Mutating an antibody Fv against an ABM domain-containing protein

The target is an ABM domain-containing protein: MYMVIRKYTRVRSVADAARRAKSGIGQILRQSPGFRSYYVLDGGDGVGVAVMIFEDRESASAANAKVLEFVQASLHDLDLGDPEIIAGEILVNIERDASSGMRCP

The starting Fv: VH: QVQLVQSGGEVKKPGASVKVSCKASGYNFTTGGMSWVRQAPGQGLEWMGWIDHKSGSTKYAQKVQGRVSMTIDTHTSTANMELRSLRSDDTAVYYCAKELRDKIGGGSLYIILVWGQGTTVTVSS VL: DVVMTQSPLSLPVTLGQPASISCRSSQSLVNSDGDTGLSWFQQRPGQSPRRLIYKLSVQSSGVPDRFSGSGSGTDFTLKISRVEAEDVGVYYCMQTLQLPRTFGGGTKVEIK

The two are predicted to dock like this:
Amino acid sequence: MYMVIRKYTRVRSVADAARRAKSGIGQILRQSPGFRSYYVLDGGDGVGVAVMIFEDRESASAANAKVLEFVQASLHDLDLGDPEIIAGEILVNIERDASSGMRCP
Amino acid sequence: QVQLVQSGGEVKKPGASVKVSCKASGYNFTTGGMSWVRQAPGQGLEWMGWIDHKSGSTKYAQKVQGRVSMTIDTHTSTANMELRSLRSDDTAVYYCAKELRDKIGGGSLYIILVWGQGTTVTVSS
Amino acid sequence: DVVMTQSPLSLPVTLGQPASISCRSSQSLVNSDGDTGLSWFQQRPGQSPRRLIYKLSVQSSGVPDRFSGSGSGTDFTLKISRVEAEDVGVYYCMQTLQLPRTFGGGTKVEIK
């Protein structure tokens, strides 16, 4: 499993960005091979963080480019700038139902 | 919709200059860069140069180094390319092409998002 | 500079049959993250280029599924699974790993 974290600072309205991301980016991600989960959080003080989880790096890489295109085209009025990006293989994944055998780290 | 709309075609004499503009709509110059590419009649694509949107840093192809200037105006969302001391072999269709920086980790990679419609520049005496 | 070599220069094709275009780079196009900076463009007669494939194998939105990209760090292939009349044009590979950006010489696809 692979995680991509995108941190934006100086976001004028994290709530507005999250609402628009839910409908637009959500649709892109649901159609993306290997997509697992998407989270957007408000970090306070104009900080917005998006978290995407995929089955593997290749799936994450393909989807990241499509999300970036959407942000450029549809969220440009929010003036989001360049995000700080942290991405990597998930080494530890603990969930309430970890005994189900449905997940691979 | 992201579009790049270029200025109209031009006819110039040798020794003159030409300025081709490229205006973005549905897109801001917040990240990535702009490539300029030309295509002489019946020929392939030739990269001319690139400008970074954030820093304004440029890189030019050796063939046009010293004769070309590329600028970004973020207020109008317009990129400009000026080619000076025109020669007949500068006759071509000139394209702008928007690049996005596609970064997922420590590495870096660019992808082309969209091309402008092209601007025909004819240099004849 | 990274040299991009395309073959063939001309590719006559039969409607409904598969077609392949080859592109080779003088050095690896793989970055430190394992992503490949190779794109494919289609230029129909009288039009600007159109992106088909980026990052080696990622298909652009609105591009028919019959177009696919594959390859290694230096050898790349664009495939058309079943050629249609609208596929006539010139196809270019391009590397965007480093400056200067460089293109292949182009492959002219035409119906036999």

All structures here are computer models, and every effect on binding is predicted from them rather than measured.

1. Q: What does H:L113W do in CDR-H3, where H:Leu113 rests against the target's Glu69? (H: and L: mark the binder's heavy and light chains, each numbered sequentially; target residues have no prefix.) A: The mutant ranks far higher than the starting design and becomes the reference, the design that later mutations are built on and compared with. Tryptophan keeps Glu69 and reaches Gln72 and Ala73, while H:Asn28 gains a hydrogen bond between its backbone and that of Gln72. The broad indole probably covers a stretch of helix that leucine cannot span.

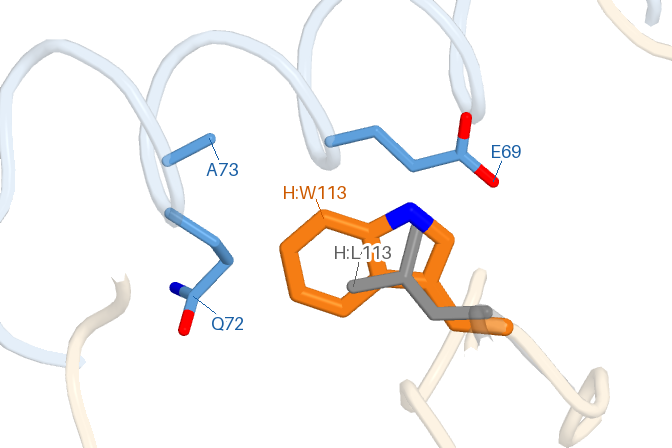
H:L113W beside Glu69, Gln72 and Ala73, with the old side chain in gray, the new one in orange and target residues in blue. Here and below, any dashes link polar atoms that lie close in one sampled model; a bond that most other predictions lack is treated as absent in the text.

2. Q: H:Thr30 in CDR-H1 has no lasting contact with the target. How does H:T30S fare? A: It is predicted to be neutral, and the reference stays. Serine only grazes Asp79, so the lost methyl group seems to matter little.

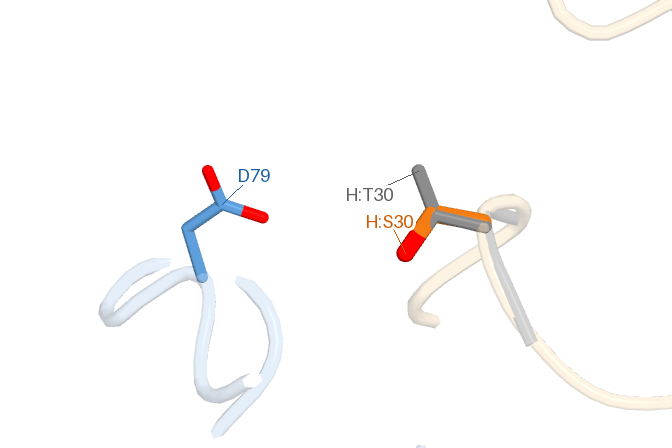
H:T30S near the target's Asp79.

3. Q: H:Leu100 in CDR-H3 lies against Leu68, Glu69 and Gln72. What follows from H:L100Q? A: The mutation is predicted to diminish binding and is dropped. Glutamine only brushes those three residues. Its polar amide is probably a poor partner for Leu68 and for the hydrocarbon stems of the other two side chains.

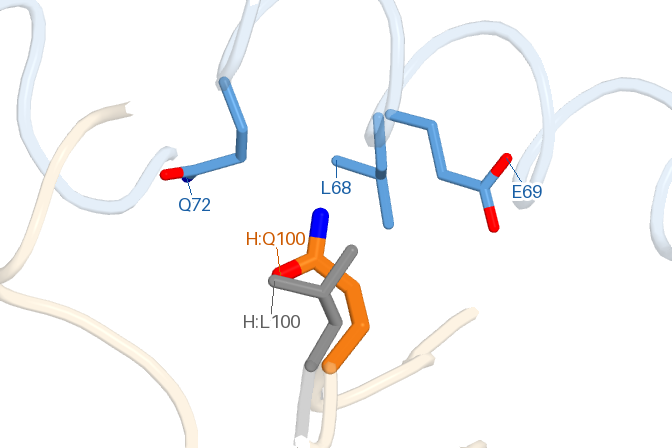
H:L100Q with the target's Leu68, Glu69 and Gln72.

4. Q: What about H:N28Y in CDR-H1, where asparagine leans on His76 and makes the backbone bond to Gln72? A: This design ranks about level with the reference, which keeps asparagine. Tyrosine preserves both contacts and adds packing and a hydrogen bond with Asp79. The contacts alone do not explain why these additions bring no gain.

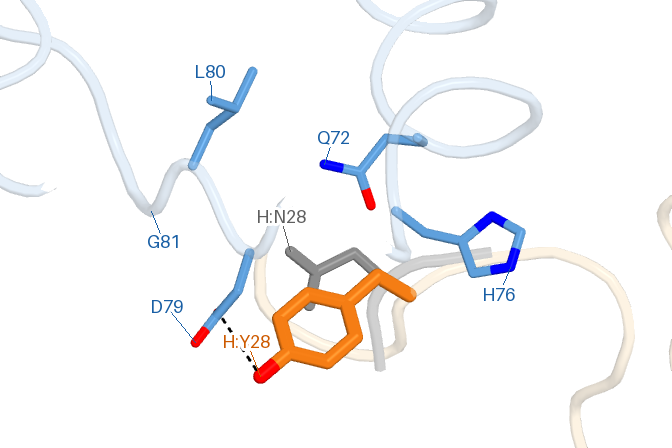
H:N28Y among target residues including Gln72, His76 and Asp79.

5. Q: How does H:L100Y compare, putting an aromatic ring where leucine meets Leu68, Glu69 and Gln72? A: It is predicted to be harmless, but is not adopted. Tyrosine sits against Leu68 and Glu69 and hydrogen-bonds to the latter, while the Gln72 contact goes and H:Asp102 loses its hold on Asn64 and Ala65. Gains and losses may cancel, with the ring supplying nonpolar surface that glutamine lacks.

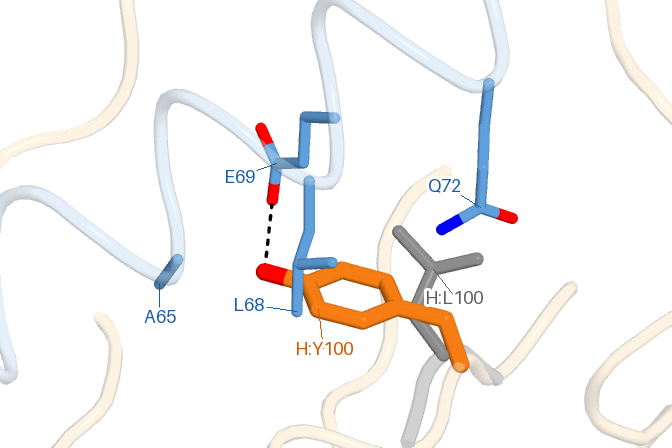
H:L100Y with the target's Ala65, Leu68, Glu69 and Gln72.

6. Q: H:Trp113 covers Glu69, Gln72 and Ala73. What happens with H:W113D? A: The result is expected to be a far weaker binder, so tryptophan stays. Aspartate gives up that packing and puts a negative charge near Glu69. H:Asn28 loses its backbone bond and H:Leu100 trades Glu69 for Ala65, although H:Lys98 gains a hydrogen bond to Gln72. Lost coverage and charge repulsion probably both contribute.

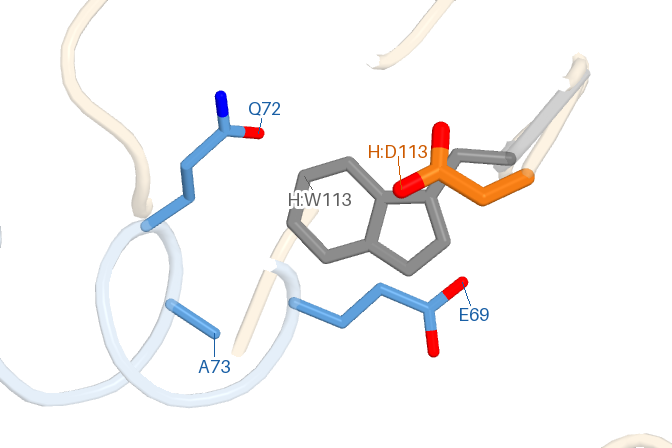
H:W113D beside the target's Glu69, Gln72 and Ala73.

7. Q: The framework residue L:Tyr54 presses on Ala65. What is the effect of L:Y54L? A: The ranking hardly moves, and the reference is unchanged. Leucine makes only glancing contact with Ala65, which suggests that close aromatic packing here is dispensable in this design.

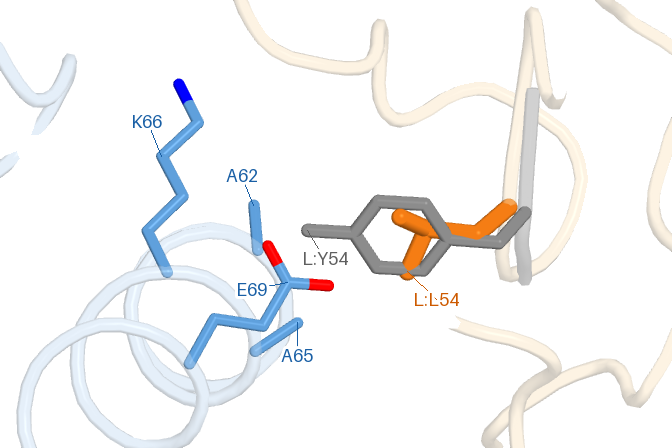
L:Y54L with the target's Ala62, Ala65, Lys66 and Glu69.

8. Q: H:Tyr27 in CDR-H1 skims Gln72, Ala73 and His76, while H:Ile104 in CDR-H3 nestles against Val4, Ala60, Ser61 and Asn64. What do H:Y27F and H:I104L do together? A: The pair is predicted to be beneficial, and both enter the reference. Phenylalanine keeps the same light contacts, leucine exchanges Ala60 for Ala87, and H:Asn28 settles against Gln72. Leucine's different branching may fit better between the helix and the nonpolar strand residues Val4 and Ala87, but this trial cannot separate the two mutations.

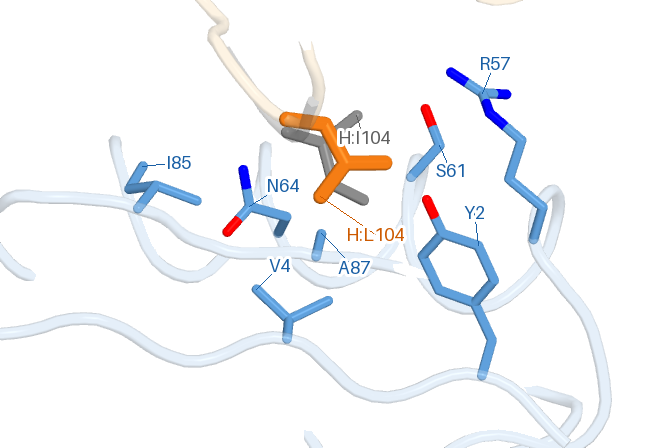
H:I104L among target residues including Val4, Ser61, Asn64 and Ala87.

9. Q: In CDR-H3, H:Asp102 now rests only on Ala65. Where does H:D102Y lead? A: It is predicted to boost binding and is carried forward. Tyrosine lies across Ala65, Leu68 and Glu69 and forms a hydrogen bond with Glu69. The likely benefit is a ring that covers more of the helix, perhaps helped by removing a negative charge from the glutamate's neighborhood.

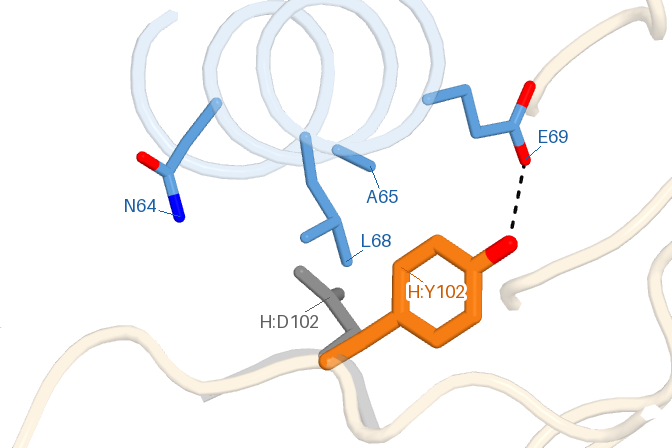
H:D102Y with the target's Asn64, Ala65, Leu68 and Glu69.

10. Q: H:Gly26 and H:Phe27 in CDR-H1 each lightly touch Gln72, Ala73 and His76. What comes of combining H:G26A and H:F27N? A: The double mutant ranks lower and is set aside. Both new residues graze only His76, H:Asn28 loses its backbone bond, and H:Tyr102 leaves Glu69 to hydrogen-bond with Ser61 and Asn64. The loop's shape may depend on glycine's flexibility, on a bulky nonpolar neighbor, or on both.

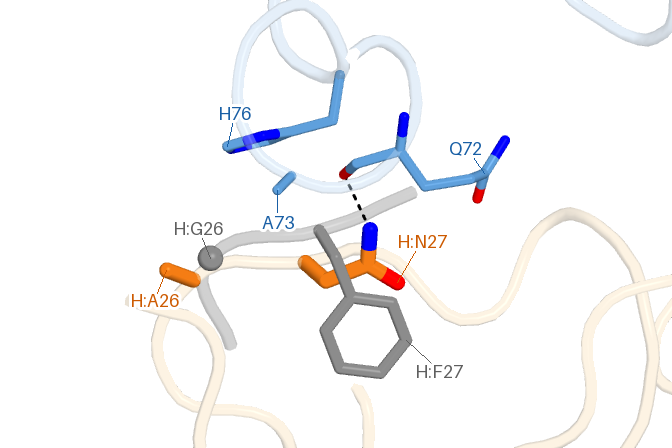
H:G26A and H:F27N near the target's Gln72, Ala73 and His76.

11. Q: What if H:G26Y is paired with L:Y54G? The glycine skims Gln72, Ala73 and His76, and L:Tyr54 now hydrogen-bonds to Glu69 as well as contacting Ala65. A: Together they are predicted to be harmful, and neither is kept. H:Tyr26 lies against His76 and bonds to it through its own backbone, but L:Gly54 has no stable contact. Removing the light-chain side chain may cost more than swapping it for leucine, though replacing H:Gly26 could also be responsible.

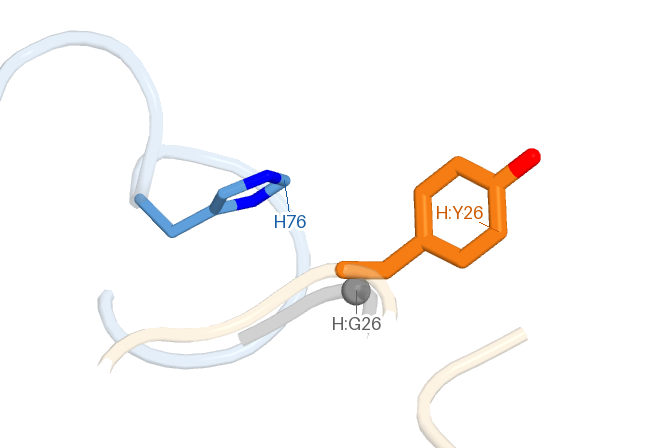
H:G26Y beside the target's His76.

12. Q: How does H:F27M fare alone, given phenylalanine's faint contacts with Gln72, Ala73 and His76? A: The prediction is neutral, so phenylalanine remains. Methionine brushes Gln72 and His76, and the salt bridge from H:Lys54 to Asp82 disappears. A large, mostly nonpolar side chain appears sufficient here, perhaps because its main job is to support the loop.

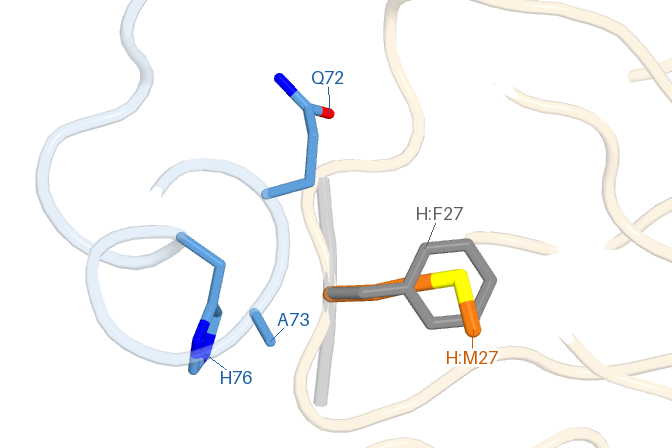
H:F27M near the target's Gln72, Ala73 and His76.

13. Q: H:Asn28 holds Gln72 backbone to backbone. What does lengthening it with H:N28Q do? A: Binding is expected to be about the same, and the reference stands. Glutamine retains the bond and rests on His76, while H:Thr31 gains a hydrogen bond to Gln72. A contact made through the main chain would explain why asparagine, tyrosine and glutamine all serve.

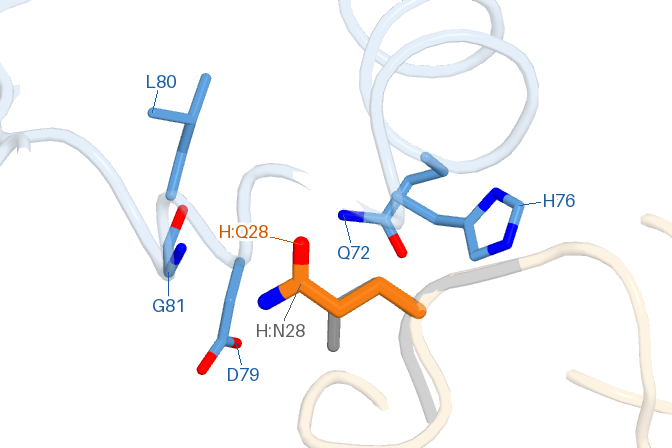
H:N28Q among target residues including Gln72, His76 and Asp79.

14. Q: H:Tyr102 spans Ala65, Leu68 and Glu69, with a hydrogen bond to the last. What is the result of H:Y102G? A: It is predicted to be strongly deleterious and is discarded. Glycine scarcely reaches Leu68, and the H:Lys54 salt bridge is lost, although H:Thr31 bonds to Gln72. Since aspartate also ranks below tyrosine, the ring's coverage and its hydrogen bond probably account for this position's value.

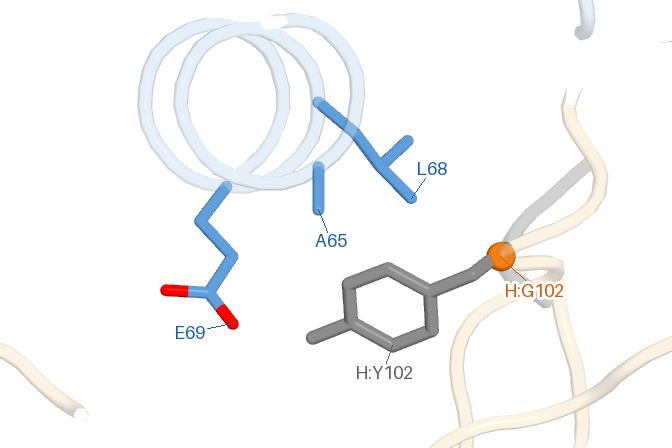
H:Y102G with the target's Ala65, Leu68 and Glu69.

15. Q: H:Trp113 lies over Glu69, Gln72 and Ala73, while L:Lys55 in CDR-L2 touches Ser61 and Ala65 and hydrogen-bonds to Ser61. How do H:W113L and L:K55Q perform together? A: They rank far lower, leaving the reference in place. Leucine contacts only Glu69, and glutamine keeps only the hydrogen bond. H:Tyr102 also shifts from Glu69 to Ser61, and H:Thr31 bonds to Gln72. Trial 1 suggests that losing tryptophan could explain much of the drop, so the effect of L:K55Q itself is unknown.

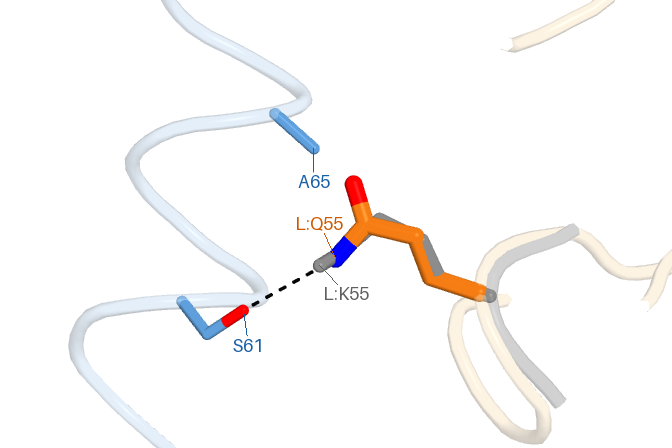
L:K55Q beside the target's Ser61 and Ala65.

16. Q: What does H:W113N do, placing an uncharged amide where the indole meets Glu69, Gln72 and Ala73? A: This mutant is expected to be a weaker binder and is not retained. Asparagine just grazes Glu69, H:Lys54 loses its salt bridge, and H:Thr31 bonds to Gln72. Leucine, aspartate and asparagine all trail tryptophan, which points to its size and flat shape more than to hydrophobicity alone.

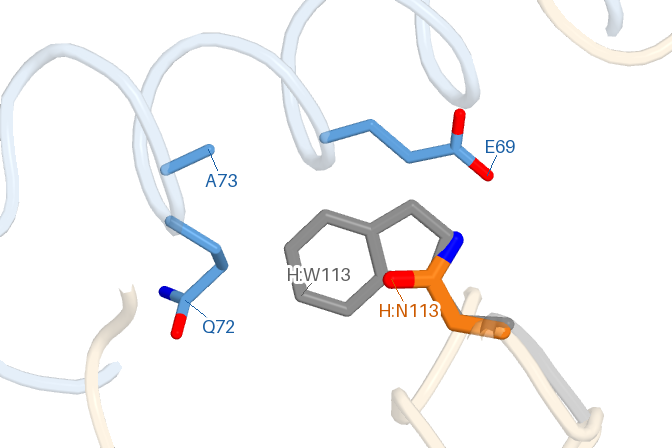
H:W113N beside the target's Glu69, Gln72 and Ala73.

The best design is the reference from trial 9, which carries H:Y27F, H:D102Y, H:I104L and H:L113W. It ranks far higher than the start, and its interface is modelled with confidence.

Its sequence: VH: QVQLVQSGGEVKKPGASVKVSCKASGFNFTTGGMSWVRQAPGQGLEWMGWIDHKSGSTKYAQKVQGRVSMTIDTHTSTANMELRSLRSDDTAVYYCAKELRYKLGGGSLYIIWVWGQGTTVTVSS VL: DVVMTQSPLSLPVTLGQPASISCRSSQSLVNSDGDTGLSWFQQRPGQSPRRLIYKLSVQSSGVPDRFSGSGSGTDFTLKISRVEAEDVGVYYCMQTLQLPRTFGGGTKVEIK

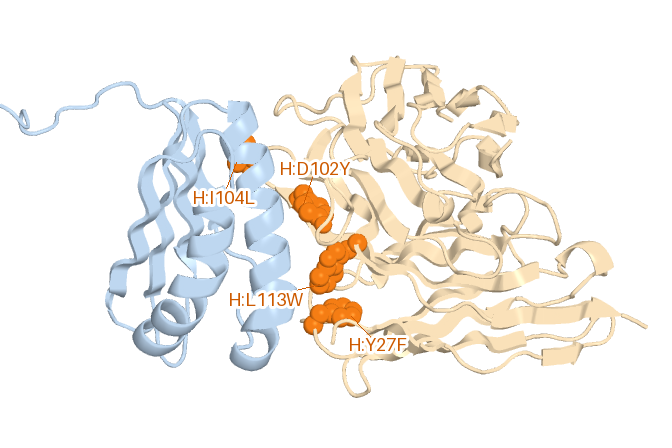
The final complex, with the target in pale blue, the binder in pale orange and the side chains changed from the start as orange spheres.

Above all, the predictions favor broad CDR-H3 side chains laid along the target's helical surface from Ala65 to Ala73. The clearest preferences are H:Trp113 over Glu69, Gln72 and Ala73, and H:Tyr102 over Ala65, Leu68 and Glu69. Alongside them, H:Leu100 supplies nonpolar surface, as tyrosine also can. H:Leu104 reaches Val4 and Ala87, though its predicted benefit is seen only together with H:Phe27.

Around this core, the model pairs L:Asp35 with Arg57, L:Arg51 with Glu69 and, less consistently, H:Lys54 with Asp82; none of these salt bridges is tested directly. CDR-H1 tolerates several side chains in place of H:Asn28, and extra contacts there bring no predicted gain.

The predictions argue against shrinking H:Trp113 or H:Tyr102, placing an acid beside Glu69, or replacing H:Leu100 with a polar amide. Replacing H:Gly26, making H:Phe27 small and polar, or stripping L:Tyr54 to glycine also calls for caution, although that evidence comes only from paired mutations.